User: What surface does this nanobody (VHH) cover on its target, a dinitrogenase iron-molybdenum cofactor biosynthesis domain-containing protein from Thermococcaceae?

Target: MHIVVATTRGGLDDFVSQHFGRAQTFTVVDVDESGNITDVRVVPNPAHSAPRAAGIQAAQFCIDNGANAVIAGTFGPNASQVLQTAGIKFISVPPMMTVEQAIKTFLHEEL

Starting binder: DVQLVESGGGLVQPGGSLRLSCAASESIAGIIQLAWYRQGPGEQRELVAVITRGSRTKYADSVKGRFTISRDNAKNMVYLLMSNLRPEDTAVYYCNRFLATPWGQGTQVTVSS

This is the structural model for those sequences.
Amino acid sequence: MHIVVATTRGGLDDFVSQHFGRAQTFTVVDVDESGNITDVRVVPNPAHSAPRAAGIQAAQFCIDNGANAVIAGTFGPNASQVLQTAGIKFISVPPMMTVEQAIKTFLHEEL
Amino acid sequence: DVQLVESGGGLVQPGGSLRLSCAASESIAGIIQLAWYRQGPGEQRELVAVITRGSRTKYADSVKGRFTISRDNAKNMVYLLMSNLRPEDTAVYYCNRFLATPWGQGTQVTVSS
Repeated sequence: MHIVVATTRGGLDDFVSQHFGRAQTFTVVDVDESGNITDVRVVPNPAHSAPRAAGIQAAQFCIDNGANAVIAGTFGPNASQVLQTAGIKFISVPPMMTVEQAIKTFLHEEL
Repeated sequence: DVQLVESGGGLVQPGGSLRLSCAASESIAGIIQLAWYRQGPGEQRELVAVITRGSRTKYADSVKGRFTISRDNAKNMVYLLMSNLRPEDTAVYYCNRFLATPWGQGTQVTVSS
């Protein structure tokens, strides 16, 4: 399972970024069938500096990277529409939540 | 289950300092996120501070710059150092894993002249 999390610095110990579209980085987390984290990558968000339509561009980036789920503090309506149409689950989390905690919470809800 | 017991509260004058302690019954080294919460008279419980497994911290705006959360994994302790206390900091303070239940009894902090 490919989970993409909006972050600033990135990594499991970073906090989830409040806004999806203009997040500085994405932390890509791979999870196996047993719920174990098998890989963590931090990639720059190409939409961070986009002059317009950052939410659409960020959502397209997640689609192109094979995301199964996307996690951020909030999603704008354009980003939500693109992710919904692509069949990608997107989850908003409360403030002050780490990437690792968000992954744990998401996996618990899927069980 | 990990039990978390708060202590160190008391009566303090405005501008004073106090350090709260939270003792865990088991190792906290693997706990992803630990938090201090507070509930003032007639108020909802609110998140005050969080600390991650890697010791990164984040604070509610109302306490930023005055409160410091820390963890000591060797002693299974979480701390909240409170400085420049104000009457509005009067509350019962709770320590818990982030977004977890149940709650302990908490420790009362009263800031009054």

Advisor: It covers a hydrophobic loop patch formed by the target's F15, M96 and M97, along with T98, the charged loop residues R9, D13 and D14, and the helical residues E100, Q101 and K104. Numbering is sequential along each chain and follows no antibody scheme. All structures and binding effects here are computed, and none is measured.

User: What does F98W do in the binder?

Advisor: It scores far below the starting design, which remains the incumbent. F98 in CDR3 rests against the target's M96 and M97, and with tryptophan no reliable binding pose emerges. The larger ring may not fit there.

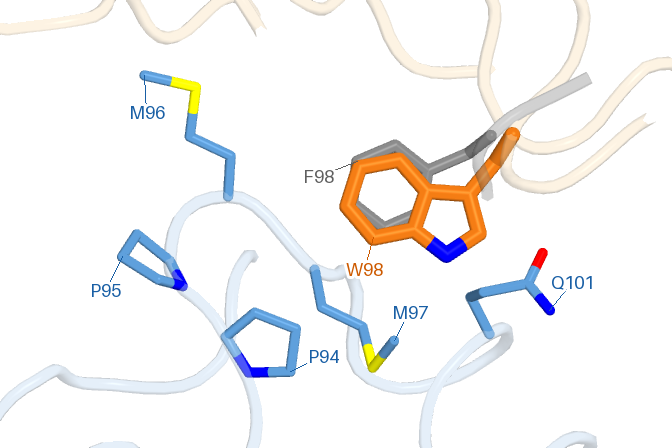
F98W near target P94, M96 and M97, with the old side chain gray, the new one orange and target residues blue. The close-ups each come from a single predicted structure, whose polar contacts are dashed; the discussion ignores those that don't recur across predictions.

User: And V50F?

Advisor: This design also scores far below the incumbent. V50 in CDR2 sits against the target's F15 and M96. Phenylalanine is hydrophobic too, but leaves the binder's placement uncertain, which suggests there is little spare room.

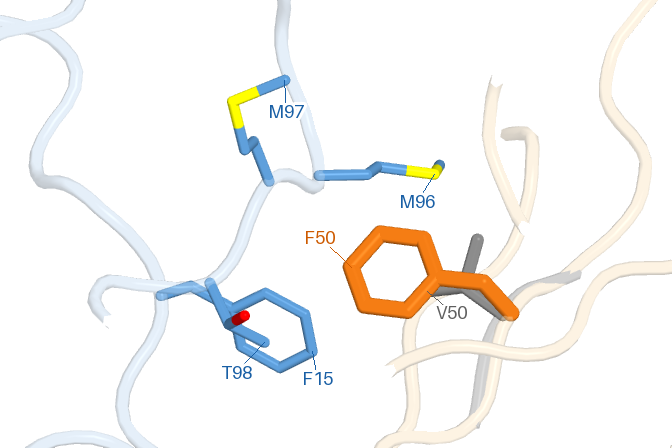
V50F laid onto the earlier design's pose, beside target F15 and M96.

User: How about Q33Y/Y59M?

Advisor: The pair scores far below the incumbent. Q33 in CDR1 hydrogen-bonds to the backbone of target M96 and T98 and to the T98 side chain, while Y59 in CDR2 only grazes M96. The variant has no dependable pose. Losing glutamine's hydrogen bonds is a plausible cause, but neither change is isolated.

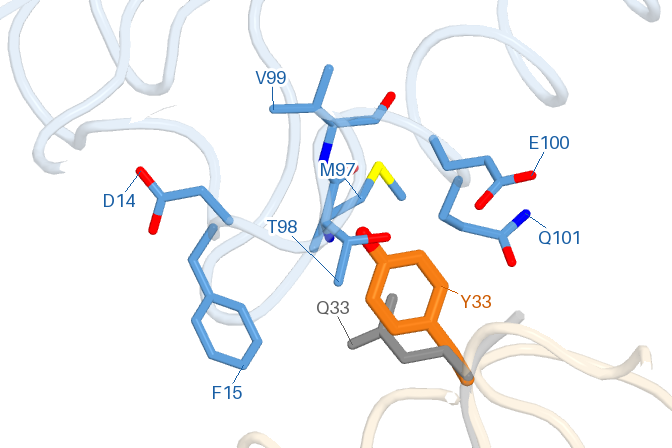
Q33Y laid onto the earlier design's pose, near target F15, M97 and T98.

User: What happens with I32H?

Advisor: The score falls far below the incumbent's. I32 in CDR1 lies against E100, Q101 and K104 on the target helix, and histidine leaves the complex poorly defined. Isoleucine may suit the carbon-rich stems of those polar side chains better than a polar ring does.

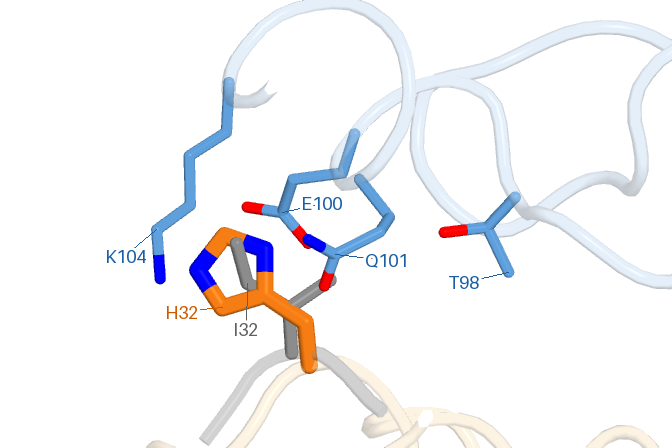
I32H beside target E100, Q101 and K104.

User: Where does G54V/T57G land?

Advisor: It scores about level with the incumbent and is not kept. In CDR2, G54's backbone hydrogen bond to target D13 gives way to valine packing, and position 57 loses its faint touch on target F15. Binder T52 and R56 also lose their contacts with D13. The new packing might offset these losses, though the contacts don't settle it.

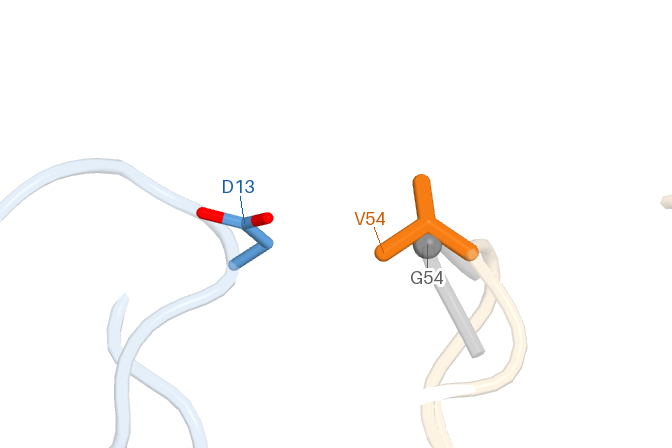
G54V beside target D13.

User: What about Q33K/R53L?

Advisor: That design scores far below the incumbent. It removes both the hydrogen-bonding amide of binder Q33 and the salt bridge from R53 in CDR2 to target E100, and the binder can no longer be placed with confidence. Either change, or both, could be responsible.

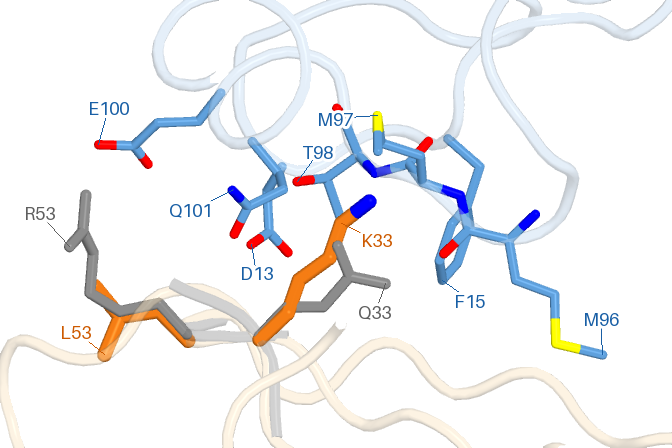
Q33K/R53L laid onto the earlier design's pose, near target M96, T98 and E100.

User: How does K58E/A100G fare?

Advisor: It scores above the starting design and becomes the incumbent. Position 58 in CDR2 lies against target F15 and M96 as either lysine or glutamate, and position 100 in CDR3 makes no lasting contact in either form. Binder R56 shifts its packing from target D13 to F15. These contacts don't clearly explain the gain, and neither change can take sole credit.

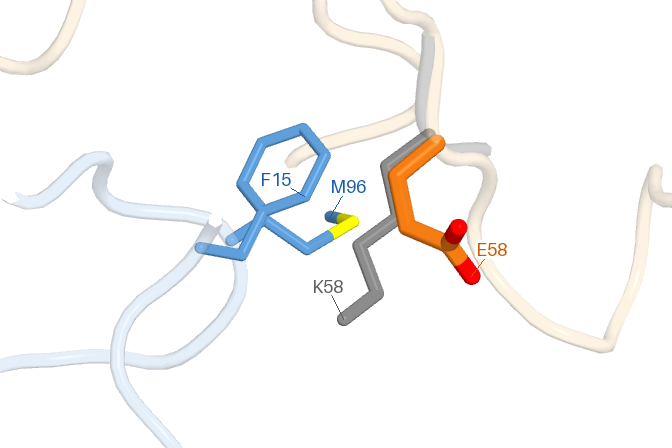
K58E beside target F15 and M96.

User: What does F98T do on that background?

Advisor: It scores below the new incumbent. Binder F98 here covers target P94, M96 and M97, whereas threonine touches Q101 instead. Binder Q33 also gains contact with Q101, but I32 loses target K104 and R56 loses target F15. A small polar side chain probably leaves the hydrophobic patch poorly covered.

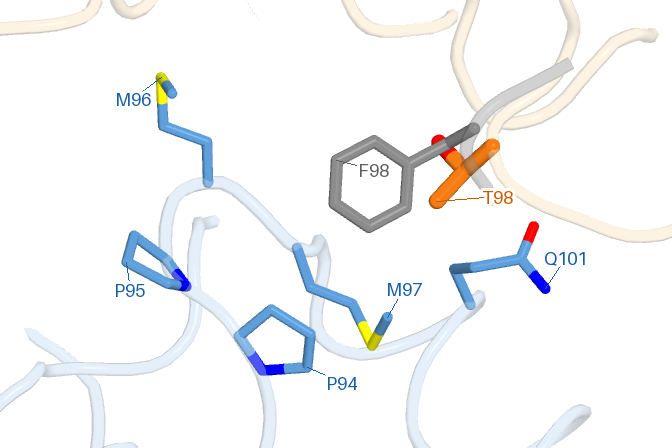
F98T near target P94, M96, M97 and Q101.

User: And R56K?

Advisor: Lysine scores below the incumbent's arginine. This CDR2 position keeps its salt bridge to target D14 and its packing against F15, while binder I32 loses contact with target K104. The local contacts don't explain the drop, although it suggests that positive charge alone is not enough.

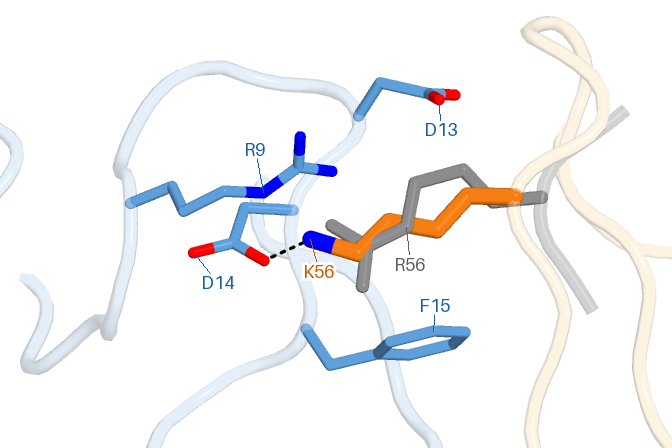
R56K near target R9, D13, D14 and F15.

User: What comes of T52H?

Advisor: The design scores far below the incumbent. T52 in CDR2 hydrogen-bonds to target D13 and fits against F15 and T98. With histidine there is no trustworthy pose, perhaps because the ring crowds a narrow site.

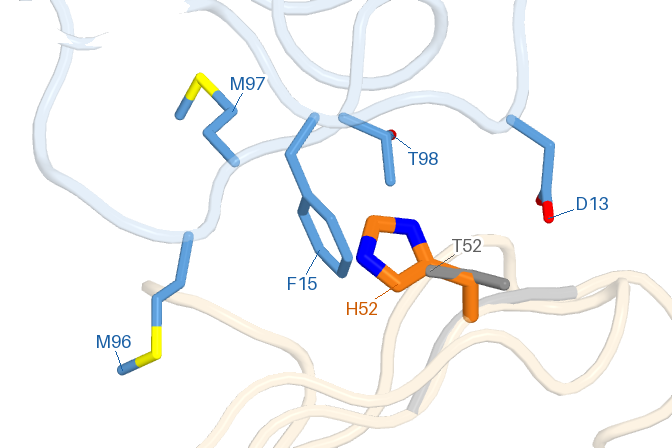
T52H laid onto the earlier design's pose, near target D13, F15 and T98.

User: And T52S?

Advisor: This one scores above the incumbent and replaces it. Serine keeps the hydrogen bond to target D13 but gives up the packing against F15 and T98, and binder R56 regains contact with D13. The position seems to favor a small hydroxyl side chain, with even threonine's methyl group dispensable.

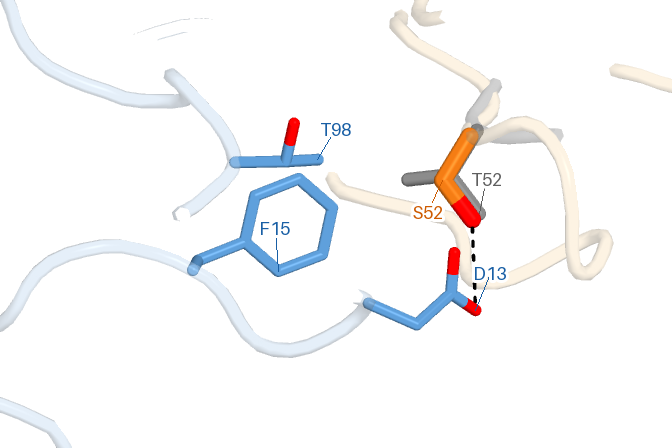
T52S beside target D13, F15 and T98.

User: How does G54R compare?

Advisor: It scores about the same as the incumbent, so glycine stays. Arginine trades the backbone hydrogen bond to target D13 for packing against D13 and salt bridges to D13 and E100. The charges match, but the cost of desolvating and ordering a flexible side chain may cancel the benefit.

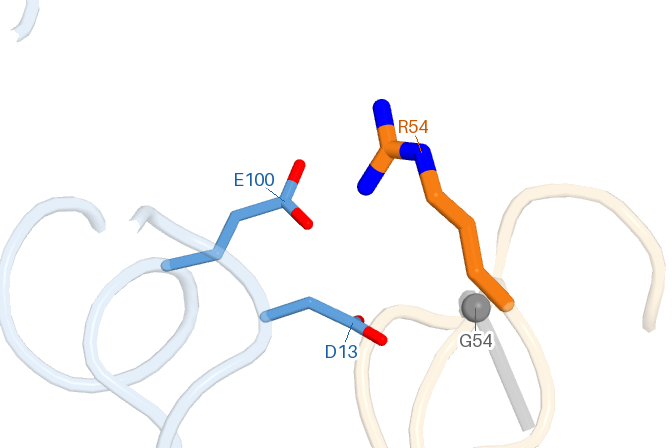
G54R with target D13 and E100.

User: What about G54Y?

Advisor: Tyrosine scores above the incumbent and is carried forward. It lies against target D13 in place of glycine's hydrogen bond, and binder R56 gains a hydrogen bond to the D13 backbone. Valine and arginine also touch D13 in designs that gain nothing, so the advantage may come from the ring's shape or from that new R56 bond.

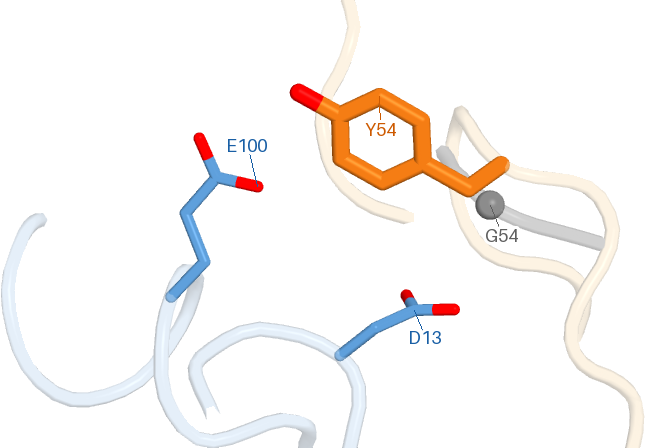
G54Y with target D13 and E100.

User: Where does I32N land?

Advisor: It scores far below the incumbent. Asparagine still touches target E100 and Q101 but loses K104. Together with the histidine result, this suggests that the target helix prefers an aliphatic partner despite its charged surface.

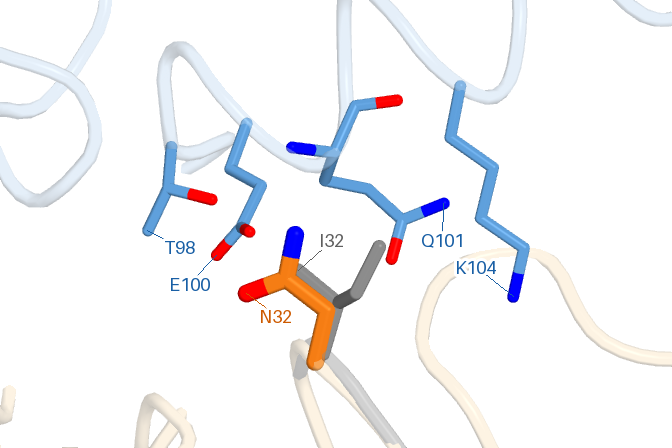
I32N beside target E100, Q101 and K104.

User: How does T57W/F98I do?

Advisor: The pair scores below the incumbent. Tryptophan at binder position 57 only brushes target F15, as threonine does. Isoleucine at 98 exchanges target P94, M96 and M97 for Q101, and neighboring binder L99 loses P94. The resemblance to F98T points toward the missing phenyl ring, though T57W may contribute.

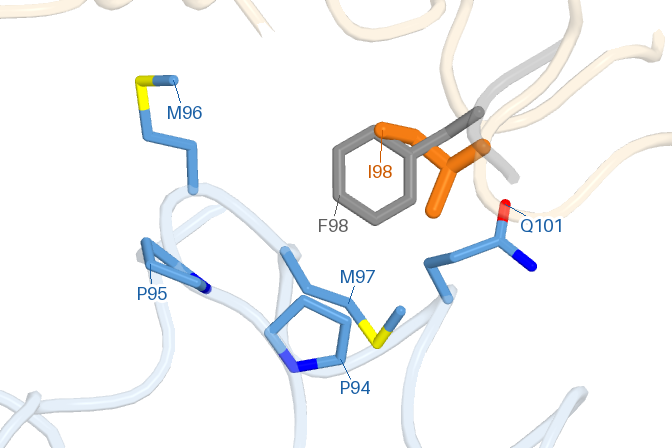
F98I near target P94, M96, M97 and Q101.

User: And E58W?

Advisor: Its score comes in below the incumbent's. Tryptophan still contacts target F15 and M96, but binder V50 loses both, and R56 loses its hydrogen bond to the target D13 backbone. The bulky ring appears to disturb its neighbors' fit.

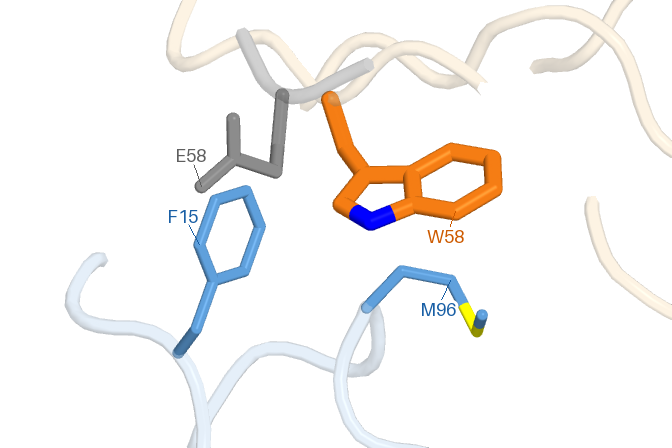
E58W beside target F15 and M96.

User: Which design is best overall, and what does this target want from a binder?

Advisor: The best is T52S/G54Y/K58E/A100G, which scores far above the start and has a confidently predicted interface.

Final binder: DVQLVESGGGLVQPGGSLRLSCAASESIAGIIQLAWYRQGPGEQRELVAVISRYSRTEYADSVKGRFTISRDNAKNMVYLLMSNLRPEDTAVYYCNRFLGTPWGQGTQVTVSS

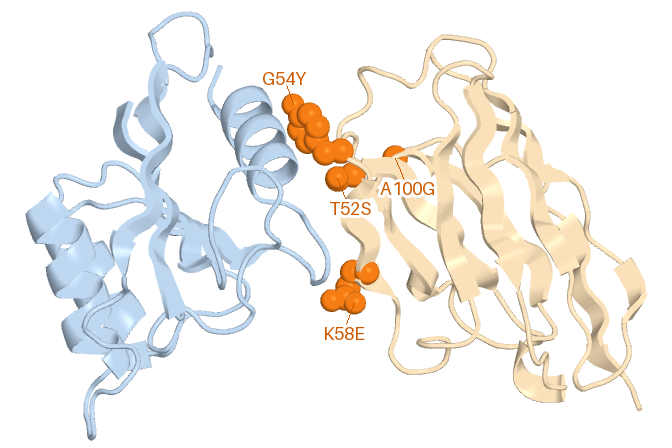
The whole final complex, with the target pale blue, the binder pale orange and side chains that differ from the start as orange spheres.

The predictions favor closely fitted hydrophobic cover. Binder F98 and L99 lie on the target's P94 and M97, with F98 also reaching M96. Binder V50 and framework L47 meet M96 too, and aliphatic I32 rests on the target helix. Binder E58 borders target F15 and M96, though its predicted benefit is seen only together with A100G.

For polar contacts, they favor a small hydroxyl at binder 52 and tyrosine at 54, both against target D13, and arginine at 56 to engage D13 and D14. They also support keeping binder Q33 for its hydrogen bonds to the target backbone and R53 for its salt bridge to target E100, although neither is changed alone.

They disfavor large rings at binder 50, 52 and 58, polar replacements at 32, and swapping phenylalanine at 98 for something larger or smaller. Added salt bridges, as with binder R54, need not improve predicted binding.